Side-chain replacements in a minibinder for a Mycetocola epoxide hydrolase

The target is an epoxide hydrolase from Mycetocola. Its site for the 80-residue minibinder consists mainly of helical surface and neighboring loops.

Target sequence: MNTSAPTPTTSAALDDLTARIRGTRLIANPWAGDSARGIPGERFARLLRTWSEDFDWRAHERRIRAYPWEIVGVGERALRVIHRRSTTPDAPTVVLLHGWPDSVLRFERVLPLLEDVNVVIPALPGFPFAPPLEGAPVSTADIAGMVAEAMTALGYARFVISAGDVGGTVAELLAAAHPERVSALHLTNLAAARAGMIDPTTATPEELAFAAVAGGWRQAHGGFVAEQATRPGTVTTILGDSPAALLAWMGEKLIDWAGSAGSFTYDDLLTWVSAVWHTGTAGTALSTYTVPVVLPARIETPTVYSAFAGDFMHAPRAFVERFVNLTALIEHPAGGHFAAWEAPAAYVEDLRRALALG

Starting binder sequence: MKLFEAEVKESQHKLTPEQREDQIERLQNTIELLKKRLKKVTDPENKERFKAVIEALELAVEMAKKAGGARIFVVIVRKL

All structures and binding outcomes here are computed, and none comes from an experiment. Each design is made from and compared with the baseline, the best binder so far. Replacements are always in the binder, and target residues are identified as such.

1. What happens with T to E at position 16 and I to V at position 76? Loop residue T16 rests against target R37, while strand residue I76 grazes target E331. The pair is predicted to diminish binding and is dropped. E16 forms a salt bridge with target R37 but sits near the negative target D34, and V76 has no steady contact. Charge repulsion may offset the new bridge, though either replacement could be responsible.

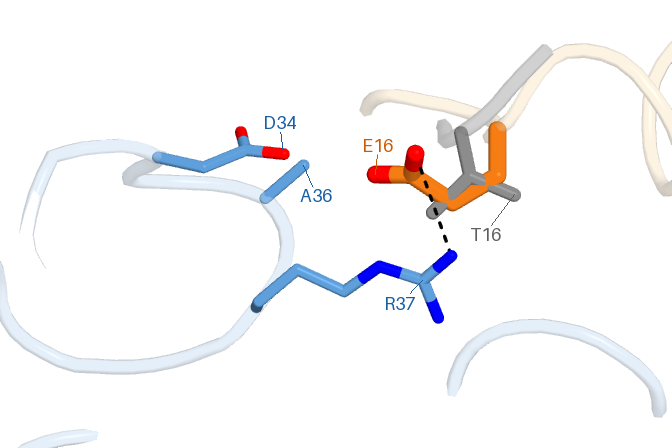
T to E at position 16 beside target D34, A36 and R37, with the old side chain gray, the new one orange and target residues blue. Here and below, any dashes link polar atoms that lie close in one sampled model; the text follows the consensus of the predictions, so the two can differ.

2. How does the binder fare with Q to S at position 12 and L to F at position 57? Loop residue Q12 hydrogen-bonds to the backbone of target G259, and L57, in the second helix, touches target A209. The predicted loss is large, so the baseline stands. Both new residues keep those contacts, but the binder shifts and its H13 loses contact with target D256 and F312. The bulkier ring at 57 may force the move, although its effect is not isolated.

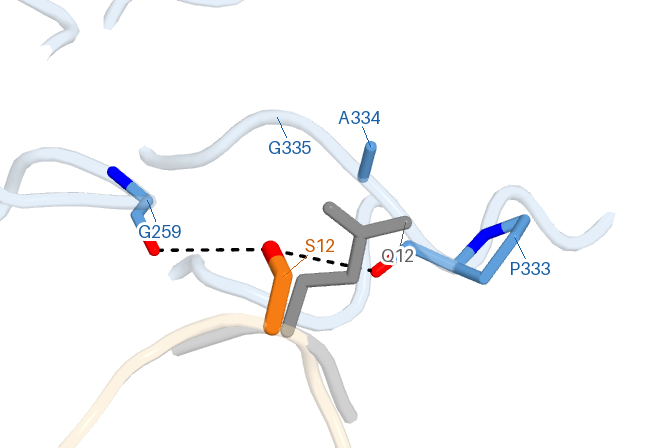
Q to S at position 12 near target G259 and P333, with the old binder overlaid on the new pose.

3. What does L to Y at both positions 27 and 33 do? In the first helix, L27 only brushes target A212 and V213, while L33 lies against target L208. This design is predicted to bind better and becomes the baseline. Y27 settles against target A212 and V213. Y33 keeps its contact with target L208, reaches target P200 and hydrogen-bonds to that proline's backbone. The longer side chains probably fill space that leucine leaves open, but their separate contributions are unknown.

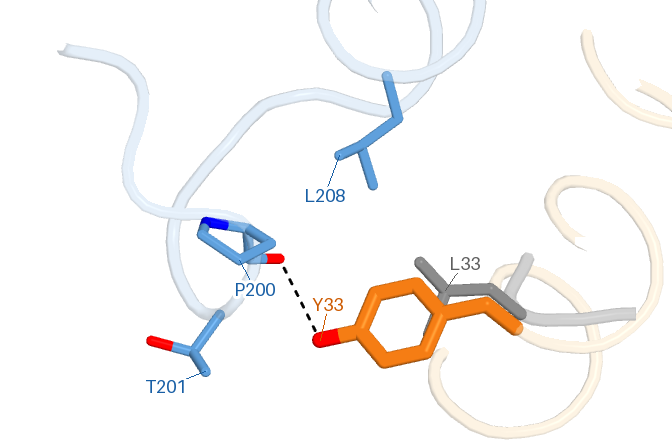
L to Y at position 33, with target P200, T201 and L208.

4. What follows from F to D at position 50 and V to R at position 53? Both original residues, in the second helix, touch target P205, and V53 also meets target E206. Predicted binding falls sharply, and neither replacement is kept. The binder can no longer be placed with confidence. A plausible cause is the introduction of two charges where nonpolar side chains cover a proline ring.

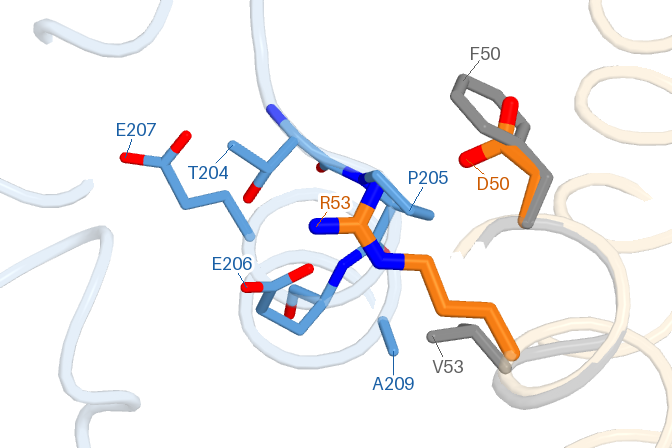
F to D at position 50 and V to R at position 53, overlaid on the baseline pose near target P205 and E206.

5. How do R to H at position 26 and I to K at position 76 affect binding? R26, in the first helix, lies across target G215 and G216, while I76 scarcely reaches target E331. The design is predicted to bind worse and is set aside. H26 hydrogen-bonds to target Q219 but leaves the glycines, and K76 remains marginal. Binder R78 also loses its salt bridge with target E331. Either lost interaction could contribute.

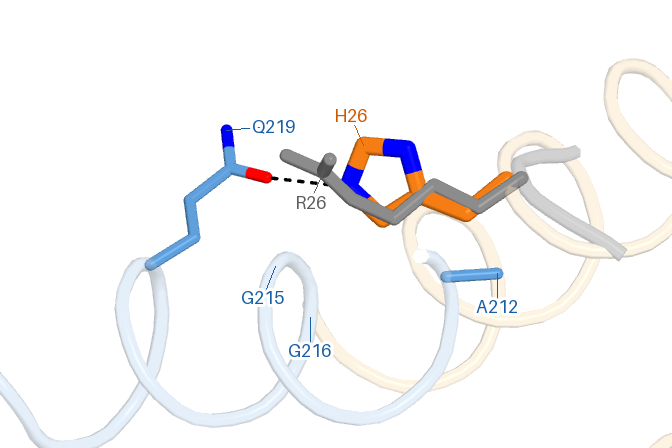
R to H at position 26, with target G215, G216 and Q219.

6. What is the effect of H to F at position 13? This loop histidine touches target W217, H221 and F312, and hydrogen-bonds to target W217 and the backbone of target D256. The replacement is predicted to boost binding and joins the baseline. F13 gives up the hydrogen bonds but contacts all four residues, plus target W257 and D311. This largely aromatic pocket appears to favor broad nonpolar contact over histidine's polar bonds.

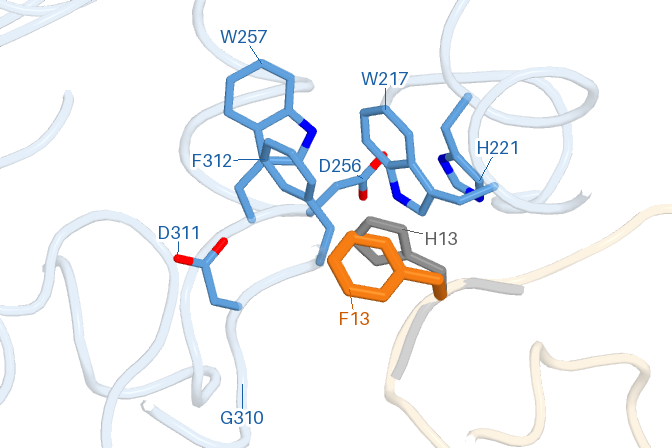
H to F at position 13 among target W217, H221, W257 and F312.

7. What comes of V to L at position 74? V74, in the second strand, rests on target H314. Predicted binding is about the same, and valine stays. L74 meets the same histidine, so its extra carbon seems to add little.

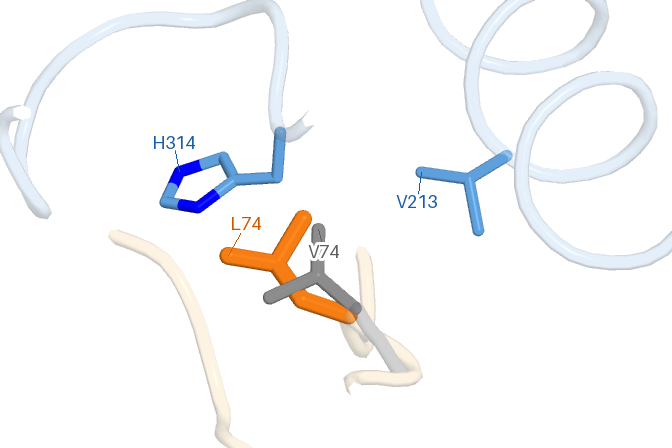
V to L at position 74, with target V213 and H314.

8. How does a design with F to L at position 13 and R to V at position 26 compare? F13 occupies the aromatic pocket, while R26 covers target G215 and G216 and here hydrogen-bonds to target Q219. A large predicted loss leaves the baseline in place. L13 retains only target H221, D256 and F312, and V26 touches target A212 in place of arginine's partners. Losing both tryptophan contacts probably matters, though the shorter side chain at 26 may share the blame.

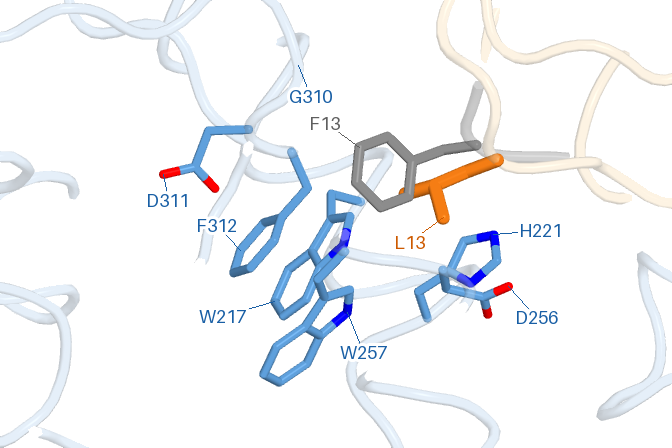
F to L at position 13 among target W217, H221, D256, W257 and F312.

9. What happens with K to R at position 9 and V to P at position 75? K9, in the first strand, skims target A309, and V75, in the second, touches target A209. The result is a predicted gain, and both replacements are carried forward. R9 lies against target A309 and hydrogen-bonds to its backbone and to target H314. P75 meets target V213, and binder Q23 gains hydrogen bonds to the backbone of target A212 and G216. Arginine's several donor groups and proline's rigidity may both help, but neither is tested alone.

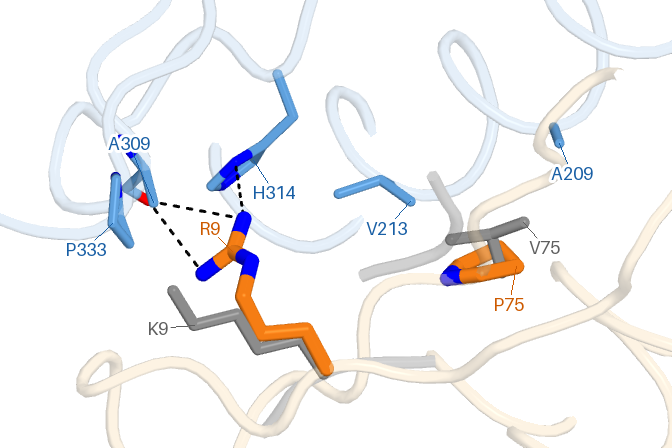
K to R at position 9 and V to P at position 75, with target A209, V213, A309 and H314.

10. What does V to K at position 53 do? V53 sits against target P205 and E206. The design is predicted to bind far worse, so valine remains. No reliable binding arrangement emerges. Although lysine could in principle pair with the glutamate, this spot probably lacks room for a long, charged side chain.

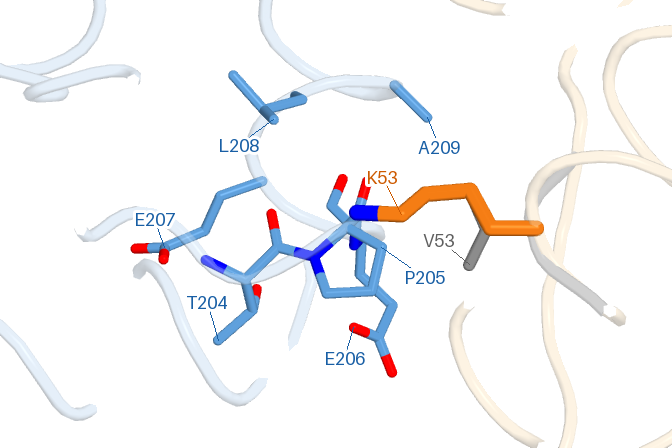
V to K at position 53, overlaid on the baseline pose near target P205, E206 and A209.

11. What results from Q to I at position 23 and Y to W at position 27? In the first helix, Q23 hydrogen-bonds to the backbone of target A212 and G216, and Y27 covers target A212 and V213. Together the replacements are predicted to diminish binding greatly, and both are discarded. The binder's placement becomes uncertain. Isoleucine cannot make glutamine's side-chain hydrogen bonds, and tryptophan may be too bulky, so either could be the cause.

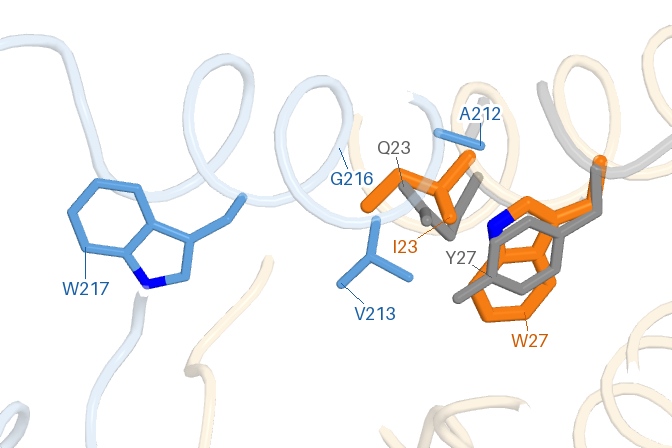
Q to I at position 23 and Y to W at position 27, overlaid on the baseline pose near target A212, V213 and G216.

12. How does K to A at position 14 fare? Loop residue K14 touches target S35 and A36, hydrogen-bonding to the serine and, through its own backbone, to target H221. Predicted binding is essentially unchanged, and the baseline keeps lysine. A14 loses target S35 but preserves the other contacts, while binder Q12 gains a hydrogen bond to the backbone of target D256. The lysine side chain appears dispensable.

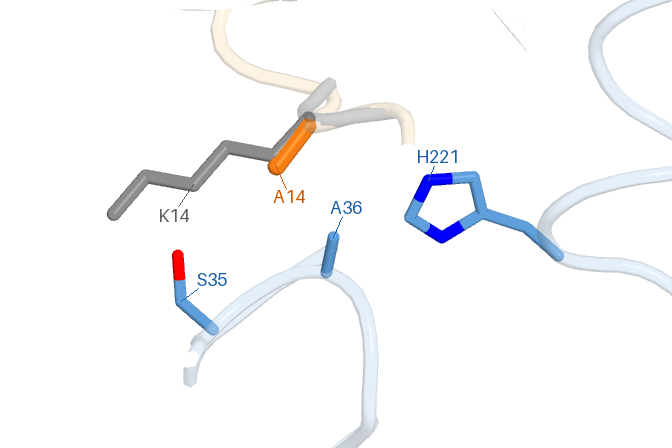
K to A at position 14, with target S35, A36 and H221.

13. What does V to R at position 53 do by itself? The valine contacts target P205 and E206. The predicted loss is large, and the replacement is not kept. No dependable pose is found. As with lysine, length and charge probably fit poorly here. This replacement alone could account for design 4, leaving the effect of aspartate at 50 unknown.

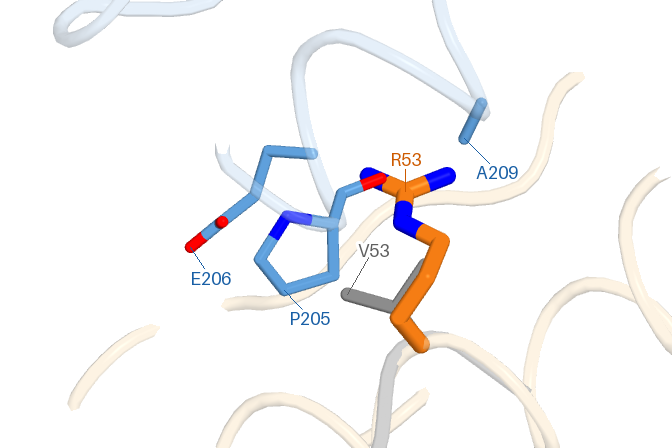
V to R at position 53, overlaid on the baseline pose near target P205, E206 and A209.

14. What follows from F to N at position 13? In the baseline, F13 nestles among target W217, H221, W257, D311 and F312. This design is predicted to bind far worse, so phenylalanine stays. N13 makes no lasting contact, the binder shifts, and its R9 and Q12 lose hydrogen bonds to target H314 and A258, respectively. A small polar amide apparently cannot anchor the loop in this pocket.

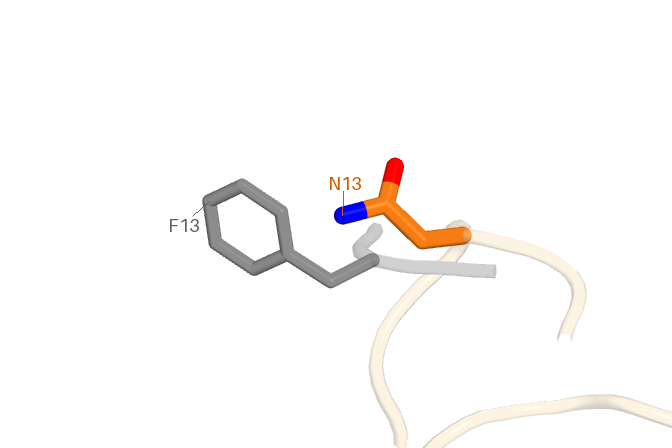
F to N at position 13, with the old binder overlaid on the new pose.

The best binder overall is design 9, which is predicted to bind far better than the start and has a confidently modelled interface. It differs from the start in carrying R9, F13, Y27, Y33 and P75.

Final binder sequence: MKLFEAEVRESQFKLTPEQREDQIERYQNTIEYLKKRLKKVTDPENKERFKAVIEALELAVEMAKKAGGARIFVPIVRKL

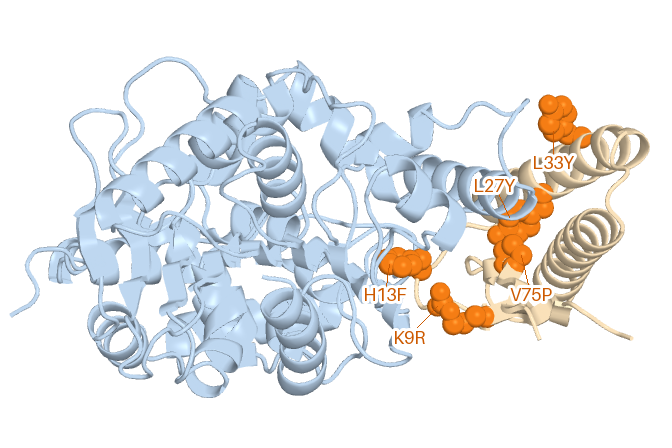
The final complex, with the target pale blue, the binder pale orange and side chains that differ from the start as orange spheres.

The predictions favor a nonpolar aromatic ring at binder position 13, filling the pocket lined by target W217, H221, W257 and F312, and a small nonpolar residue such as valine at 53. They also favor tyrosines at 27 and 33, and arginine at 9 with proline at 75, each supported only as a pair. Binder Q12, Q23, R26 and L57 seem worth keeping, though that evidence also comes from paired replacements. Positions 14 and 74 tolerate alanine and leucine, respectively. The clearest things to avoid, by these predictions, are a small polar side chain at 13 and a long, positively charged one at 53, even with a target glutamate beside it.